An arginine on a helix of the target, an S24 family peptidase from Gammaproteobacteria, places a positive charge at one side of a site otherwise built mostly from strands and loops. The binder is a helical minibinder of 81 residues. All structures and binding outcomes described here are computed, and none has been measured.

Target sequence: MPILSYVQAGQWREMCEQATAFDGSLEYVAAGVSVGSCAFGLWVRGNSMEPDFKEGDLLIVDPDEAPKAGDFVIAKNGSEEATFKKYRSRGEYDDGRPRFELVPLNDDHETLSTDQTHIAIIGVVVEHRRILKRG

Starting binder sequence: SEERVLRSIEEKARKADEAIAELRRAGPDDPRARELAELHYQALNFLAHRDAERMRDPEIRARILEIARRELESYQGALNQ

Modelled complex:
């Protein structure tokens, strides 16, 4: 599966569904678990998910998984770039649409809610790897 | 293709149907059957609403949303039998 940038991740599910492929210059990684055909890798960026996730860790993301309470997700909320947060379910609105929050593990960052803005879940993090030495 | 997304939603709906049928057989108070039905229904409902929002073909979008509506009705019926 390809390792994407956060901008590419924000567009990945749409491009995968249209059978649009990124060029052959992408870095690739194998999953340690069974994943869907649209799965991708992502490097952790920033500190919003510390202490559990640190910048430079590798995430394997599966867009075909539905999040459950406490799962970790890649999401998009009005920005061109995706973001990495914890999923917290708040049930459903009256019309059946899922209601949820994006929760950073680092308390210095703010929780985002579907009550405040539109949030699209791109995929569920199914594997986390700490890379101790590159190269 | 968008047809592949629809087929994926249909497959998840079949899994939800199986779990809901189990709940109807076991009765609304069976905790394992309730947990399984909830798990599969919520997964189906989440993915259906997310994927319908991305569909450009209005017919495919409507078919996905109809699946979600049907599954909600079936799930609630099993809980309230």
């Amino acid at each position: 599966m390809p390792i994407l940038s956060y901008v590419q991740a924000g567009q990945w599910r749409e491009m995968c569904e249209q059978a649009t492929a990124f060029d052959g210059s992408l870095e690739y990684v194998a999953a340690g678990v069974s994943v869907g055909s649209c799965a991708f890798g992502l490097w952790v960026r920033g500190n919003s998910m510390e202490p559990d996730f640190k910048e430079g860790d590798l995430l394997i993301v599966d867009p075909d998984e539905a999040p459950k309470a406490g799962d970790f997700v890649i999401a998009k909320n009005g920005s061109e770039e995706a973001t990495f947060k914890k999923y917290r379910s708040r049930g459903e609105y009256d019309d059946g649409r899922p209601r949820f929050e994006l929760v950073p593990l680092n308390d210095d960052h703010e929780t985002l809610s579907t009550d405040q803005t539109h949030i699209a879940i791109i995929g569920v993090v199914v594997e986390h790897r700490r890379i101790l030495k590159r190269g | 293709s968008e047809e592949r997304v629809l087929r994926s939603i249909e497959e998840k709906a079949r899994k939800a149907d199986e779990a809901i049928a189990e709940l109807r057989r076991a009765g609304p108070d069976d905790p394992r059957a309730r947990e399984l039905a909830e798990l599969h229904y919520q997964a189906l409902n989440f993915l259906a609403h997310r994927d319908a929002e991305r569909m450009r073909d209005p017919e495919i979008r409507a078919r996905i949303l109809e699946i979600a509506r049907r599954e909600l009705e079936s799930y609630q019926g099993a809980l309230n039998q």

The starting binder engages the site mainly through its second helix. Binder Phe46 rests on a largely nonpolar patch that includes target Pro67, Tyr87 and Phe100, while binder Arg50, Asp51 and Arg54 gather near the target's arginine, Arg13. Each step makes one mutation in the template, the best design up to that point, and is compared with it.

The first step is Asp51Gly, at a binder aspartate on helix 2 that forms a salt bridge with target Arg13. Predicted affinity falls sharply, and the variant cannot be placed on the target with confidence. Glycine has no side chain to pair with the arginine and also tends to loosen a helix, so both effects may contribute. The starting design remains the template.

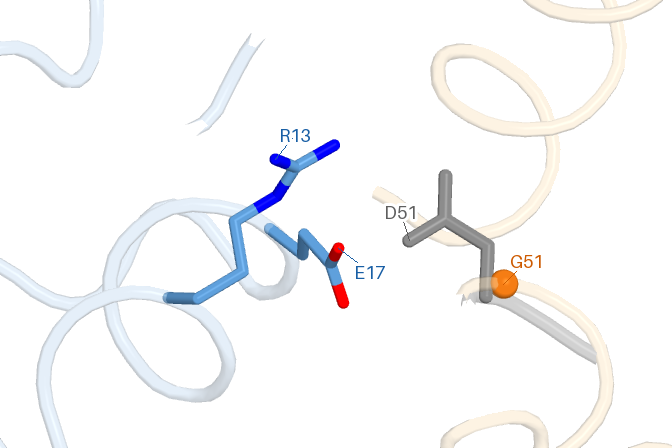
Asp51Gly overlaid on the template's pose near target Arg13 and Glu17, with the old side chain in gray, the new residue in orange and target residues in blue. Throughout, dashed lines are the polar contacts of just the one model drawn; the description keeps to bonds found in a majority of the models.

Glu53Tyr replaces a helix 2 glutamate that hydrogen-bonds to His118, in a target loop. The variant is predicted to bind much worse and is dropped. No reliable binding pose emerges. A bulky, neutral ring probably cannot reproduce the way a flexible carboxylate meets the histidine.

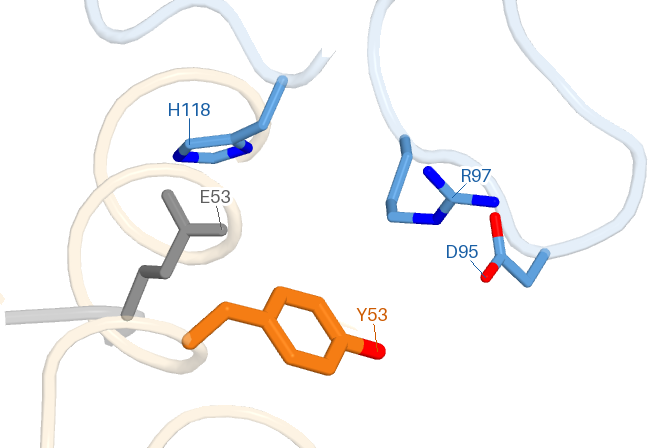
Glu53Tyr, with target Asp95, Arg97 and His118.

Ala43Pro alters a helix 2 alanine that only grazes target Ala66. Predicted affinity rises, and this design becomes the template. The proline makes similarly slight contact with Ala66, while binder Asn45 loses its hydrogen bond to target Glu92, so the contacts do not explain the gain. Proline usually strains a helix, and a local change in backbone shape is one possibility.

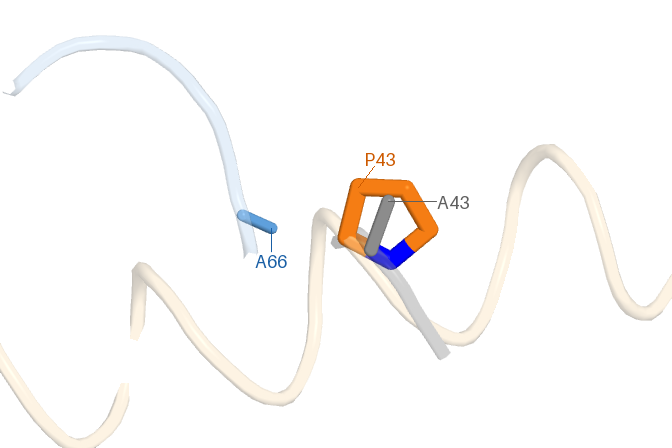
Ala43Pro, with target Ala66.

In Arg54Tyr, the outgoing helix 2 arginine lies against target Arg13, bringing two positive charges together. The variant scores above the template and replaces it, so that Ala43Pro + Arg54Tyr is carried forward. Tyr54 still rests on Arg13. The likely benefit is that contact is preserved without the repulsion, and an aromatic ring is a good partner for arginine's flat, charged guanidinium group.

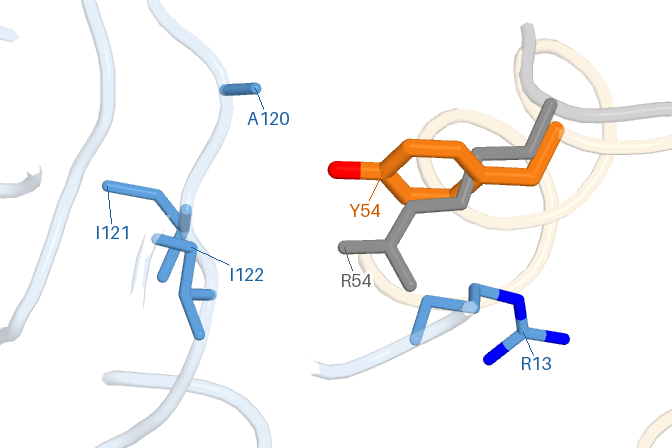
Arg54Tyr, with target Arg13, Ala120, Ile121 and Ile122.

Lys15Glu reverses a charge on helix 1, where the lysine makes no lasting contact with the target. Predicted affinity is essentially unchanged, and the mutation is not kept. The glutamate also stays clear of the target, which presumably explains why the charge here matters so little.

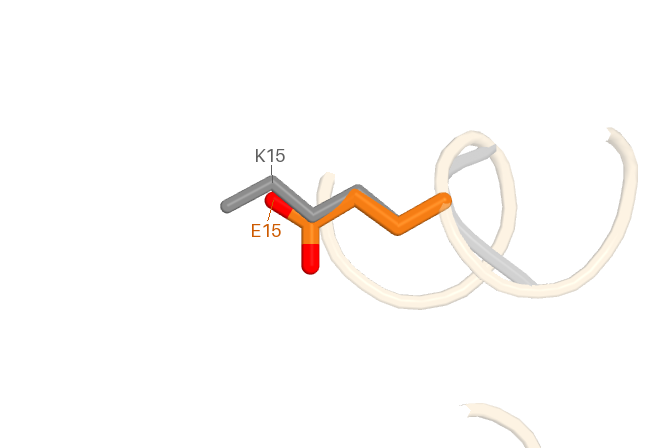
Lys15Glu, with no target residue near enough to be drawn.

Tyr54Leu exchanges the ring resting on target Arg13 for a branched aliphatic side chain. This design scores far below the template, which keeps its tyrosine. The leucine variant has no dependable pose. Since leucine is also uncharged, removing the repulsion appears insufficient by itself. Both arginine and tyrosine offer a long side chain with a flat end that can lie against Arg13, and leucine does not.

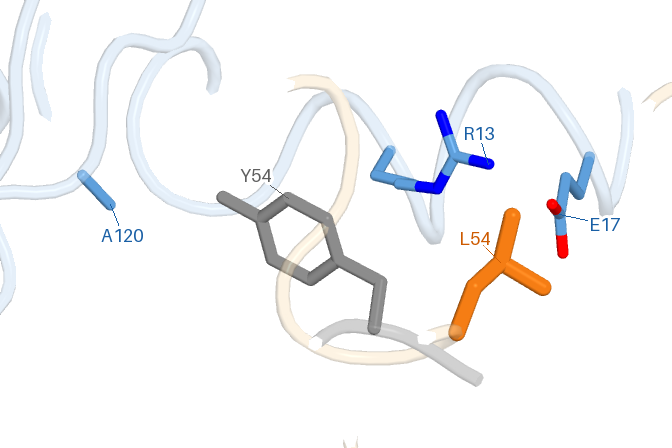
Tyr54Leu overlaid on the template's pose, with target Arg13, Glu17 and Ala120.

Phe46Tyr adds a hydroxyl to the helix 2 ring that nestles among target Ala66, Pro67, Tyr87, Pro98, Phe100 and Ile121. Predicted affinity falls steeply, so Phe46 stays. The tyrosine loses contact with Tyr87 and Phe100 but keeps the rest, and binder Pro43 settles more closely on Ala66. The pocket seems to fit phenylalanine snugly, leaving little room for a polar group at the tip of the ring.

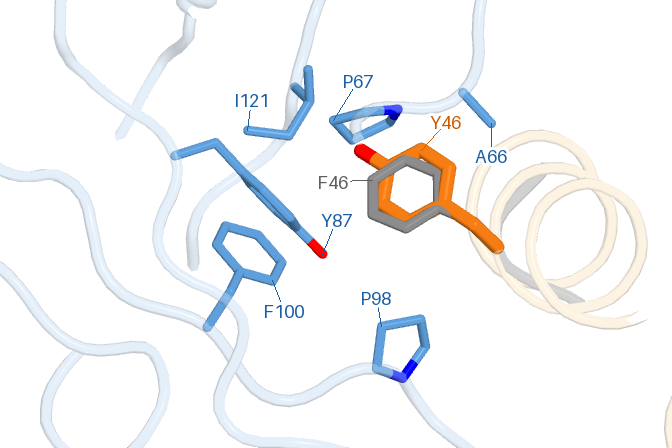
Phe46Tyr, with target Ala66, Pro67, Tyr87, Pro98, Phe100 and Ile121.

His49Trp enlarges a helix 2 side chain that lies along target Gly96, Arg97 and Pro98. The variant is predicted to bind far worse and is set aside. Its position on the target is uncertain, so no new contacts can be assigned. The double ring may be too large for the space that histidine occupies along this strand.

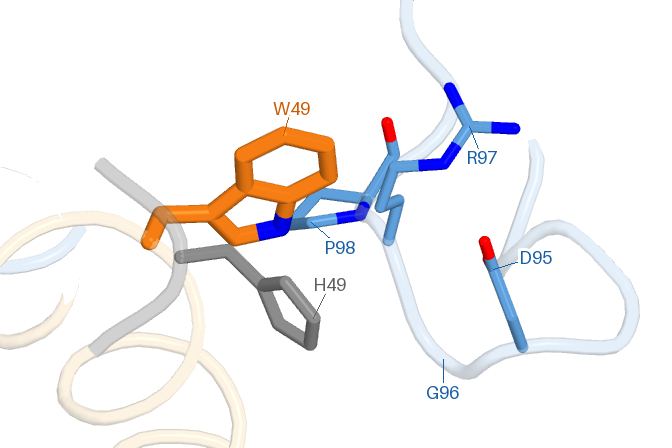
His49Trp overlaid on the template's pose, with target Asp95, Gly96, Arg97 and Pro98.

His49Glu puts an acid in place of the same histidine, over target Gly96 to Pro98. It scores below the template, and the histidine is retained. The glutamate still touches Arg97 and Pro98, but it loses Gly96 and forms no salt bridge with the arginine. Together with the tryptophan result, this suggests that a compact ring suits the surface better than extra bulk or a negative charge.

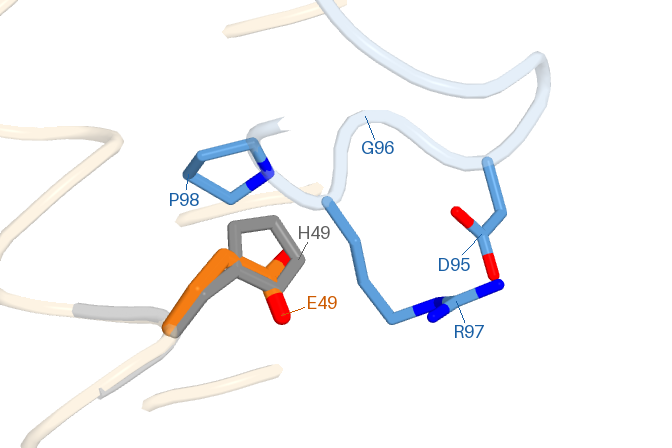
His49Glu, with target Asp95, Gly96, Arg97 and Pro98.

Phe46Trp places a larger ring system where phenylalanine fills the pocket around target Tyr87 and Phe100. Predicted affinity falls, and the template stands. Tryptophan gains a hydrogen bond to Tyr87 but no longer packs against it or Phe100, and binder Arg50 loses a hydrogen bond to the backbone of target Ile122. Both replacements of Phe46 give up the same aromatic packing, which is the likely cost. The new hydrogen bond may explain why tryptophan fares less badly than tyrosine.

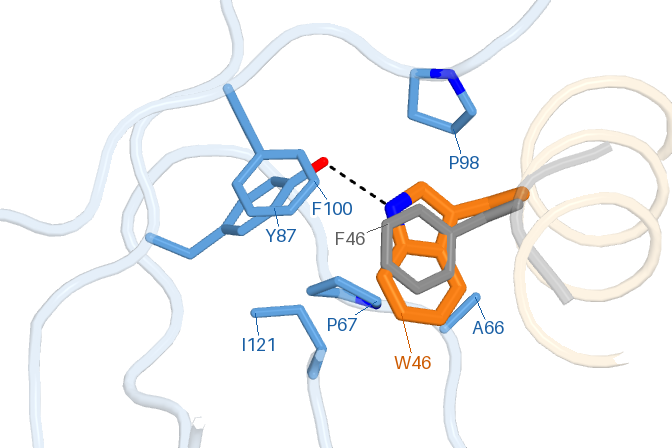
Phe46Trp, with target Ala66, Pro67, Tyr87, Pro98, Phe100 and Ile121.

Leu39Met changes a helix 2 leucine that has no persistent target contact. The variant scores about level with the template and is not adopted. Methionine does not engage the target either, so the exchange of one nonpolar side chain for another probably leaves the interface as it was.

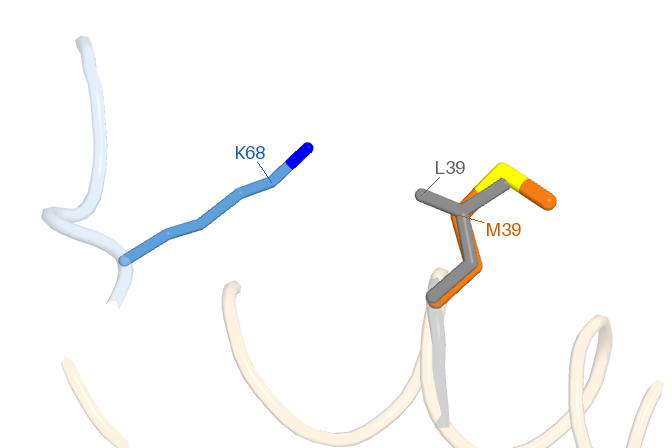
Leu39Met, with target Lys68.

Asp51Glu lengthens the acid paired with target Arg13 by one methylene group. The design is predicted to bind worse, and Asp51 is kept. The salt bridge survives, so the contacts alone do not account for the loss. The shorter aspartate may hold the charge in a better position or give up less flexibility on binding.

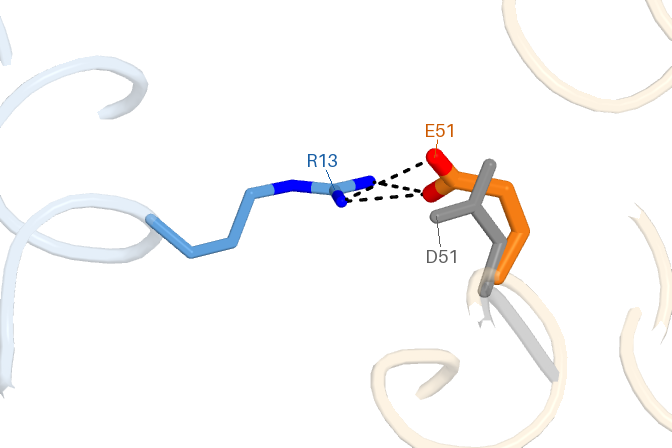
Asp51Glu, with target Arg13.

Leu47Phe mutates a helix 2 leucine that sits against target Ala66. Predicted affinity holds roughly steady, and the template is unchanged. The phenylalanine spreads over target Asp64, Glu65 and Ala66, and binder Pro43 packs more firmly on Ala66, but binder Phe46 loses touch with target Tyr87 and Pro98. Gains along the loop may be offset by losses in the pocket.

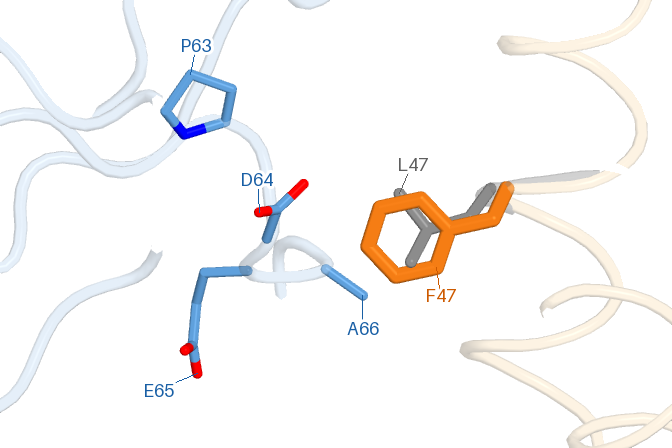
Leu47Phe, with target Pro63, Asp64, Glu65 and Ala66.

Leu39Val puts a shorter, β-branched residue in place of the leucine that lies outside the steady interface. The variant is predicted to bind about as well as the template, which retains Leu39. Valine likewise makes no lasting contact, and the position appears indifferent among the nonpolar residues tried.

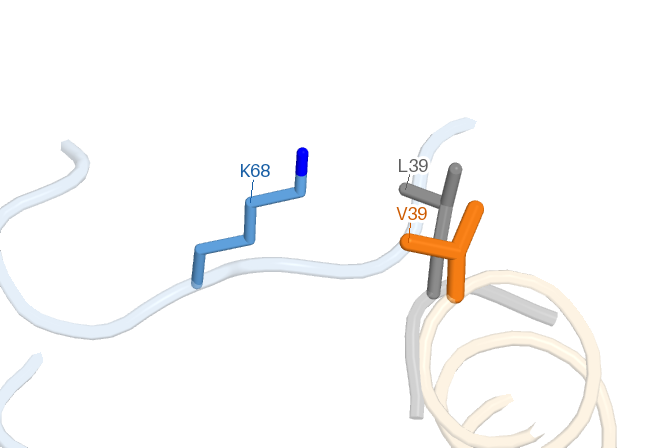
Leu39Val, with target Lys68.

Asp51Pro substitutes proline for the salt-bridge partner of target Arg13. Predicted affinity falls by a wide margin, and the mutation is discarded. As with glycine, no credible pose is found. Both residues remove the charge and are poor helix formers, so the two effects cannot be separated. The milder loss with glutamate is consistent with a need for an acid here.

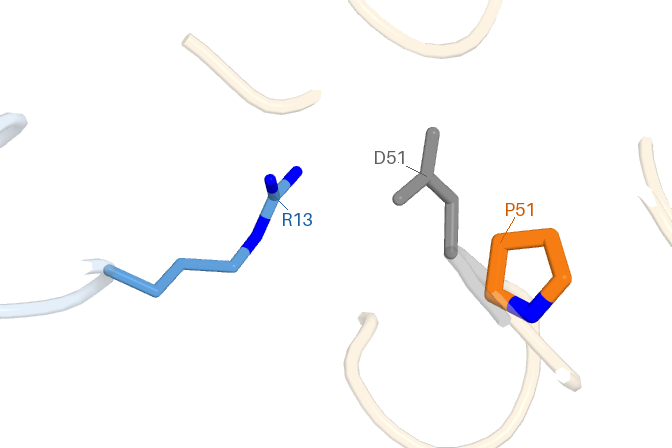
Asp51Pro overlaid on the template's pose, with target Arg13.

Arg50Glu reverses the charge of a helix 2 arginine that lies close to target Arg13 and hydrogen-bonds to the backbone of target Pro63, Ile121 and Ile122. The variant scores far below the template and is not carried forward. It has no well-defined placement on the target. Arginine can donate hydrogen bonds to backbone carbonyl oxygens, whereas glutamate cannot, and this loss probably outweighs any attraction to Arg13.

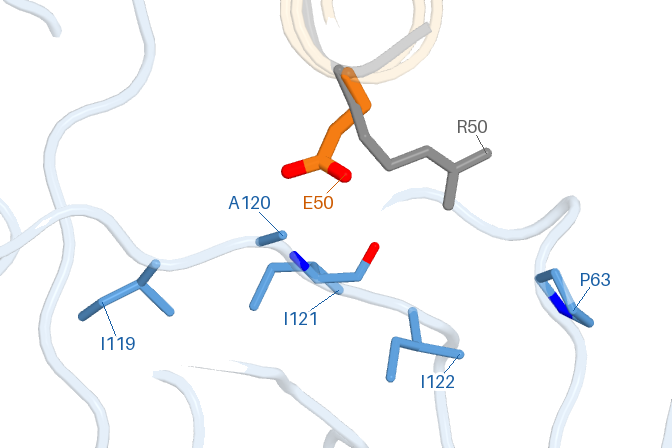
Arg50Glu overlaid on the template's pose, with target Pro63 and Ile119 to Ile122.

Gln42Met replaces a helix 2 glutamine in light contact with target Ala66 and Pro67. The design is predicted to bind much worse, leaving Gln42 in place. The binder shifts on the target, the methionine merely brushes target Glu92, and binder Arg50 loses its hydrogen bonds to the Ile121 and Ile122 backbone. The polar amide may help to set the helix in position despite its modest contact.

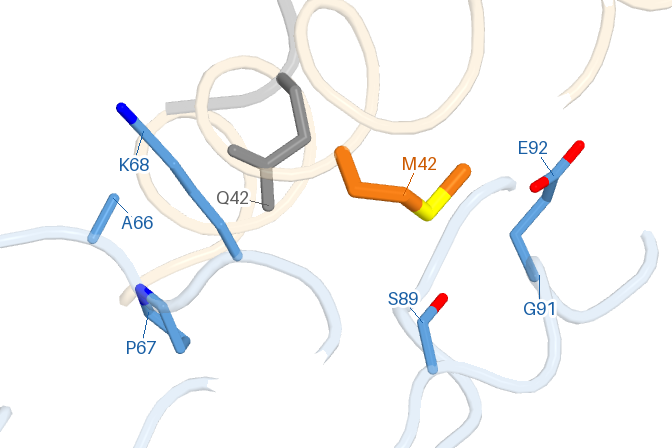
Gln42Met, with target Ala66, Pro67, Lys68 and Glu92.

Arg50Tyr puts an aromatic ring in place of the arginine that binds the backbone of target Pro63, Ile121 and Ile122 near Arg13. Predicted affinity falls heavily, and the arginine is retained. The tyrosine lies against target Pro98, Phe100, Ala120 and Ile121 and hydrogen-bonds to the Ile119 backbone. Elsewhere, binder Arg4 gains salt bridges with target Glu17 and Asp64, and binder Asn45 regains its bond to Glu92. These additions apparently cannot replace the arginine's backbone hydrogen bonds, which both substitutions at this position give up.

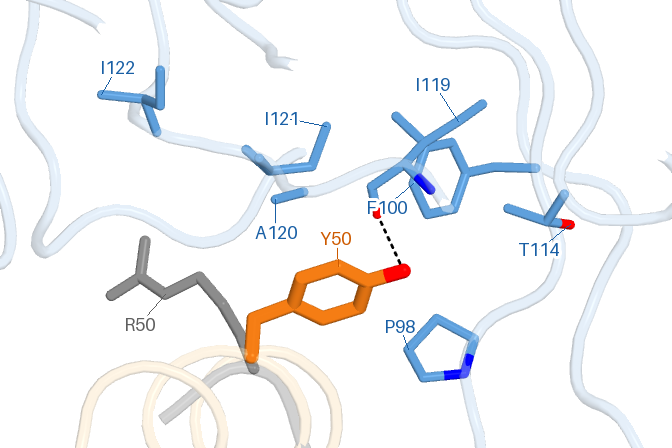
Arg50Tyr, with target Pro98, Phe100 and Ile119 to Ile122.

Leu72Arg changes a helix 3 leucine that skims target Asp94, Asp95 and Gly96. The variant scores above the template and takes its place. Arg72 forms a salt bridge with target Glu92, hydrogen-bonds to the backbone of Tyr93 and Asp94, and rests on Gly96. Binder Tyr41 now packs against Glu92 and hydrogen-bonds to it, and the bond from binder Asn45 to Glu92 returns. A long, positive side chain probably suits this acidic turn and may steady Glu92 for its other partners.

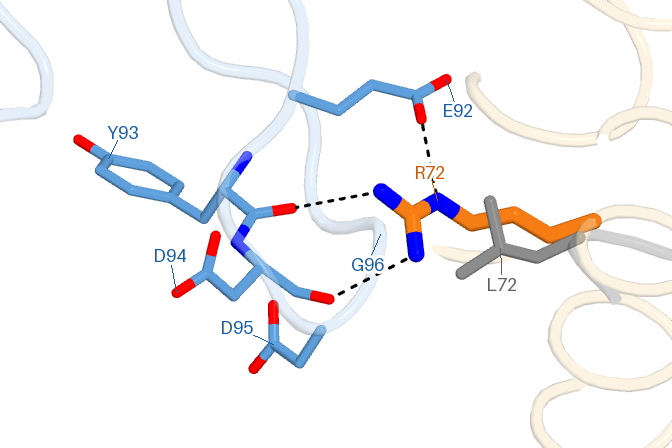
Leu72Arg, with target Glu92, Tyr93, Asp94, Asp95 and Gly96.

The best design overall is Ala43Pro + Arg54Tyr + Leu72Arg. It is predicted to bind far better than the starting design, and its interface is modelled with confidence.

Final binder sequence: SEERVLRSIEEKARKADEAIAELRRAGPDDPRARELAELHYQPLNFLAHRDAEYMRDPEIRARILEIARRERESYQGALNQ

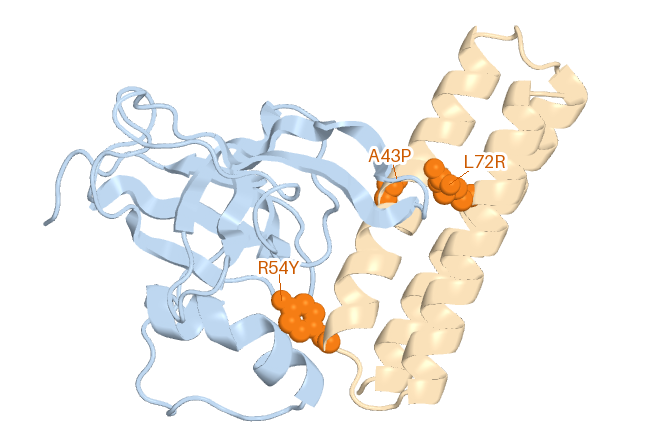
The final complex, with the target in pale blue, the binder in pale orange and the side chains that differ from the start as orange spheres.

Against this target, the predictions favor a helix anchored by phenylalanine at binder position 46, in the pocket lined by target Tyr87 and Phe100, and by arginine at 50, reaching the backbone of target Pro63, Ile121 and Ile122. Target Arg13 is best met by a short acid at 51 and a neutral aromatic ring at 54. Histidine is preferred at binder position 49, along target Gly96 to Pro98, and glutamate at 53, opposite target His118. Beside target Ala66 and Pro67, the preference is for glutamine at 42 and, for unclear reasons, proline at 43. The acidic turn around target Glu92 is well served by arginine at 72, supported by binder Tyr41 and Asn45. Binder positions 15, 39 and 47 tolerate the changes tried. The predictions argue against larger or more polar rings at 46, bulky aromatics at 49, 50 and 53, acids at 49 and 50, methionine at 42, glycine or proline at 51, and leucine or a positive charge at 54.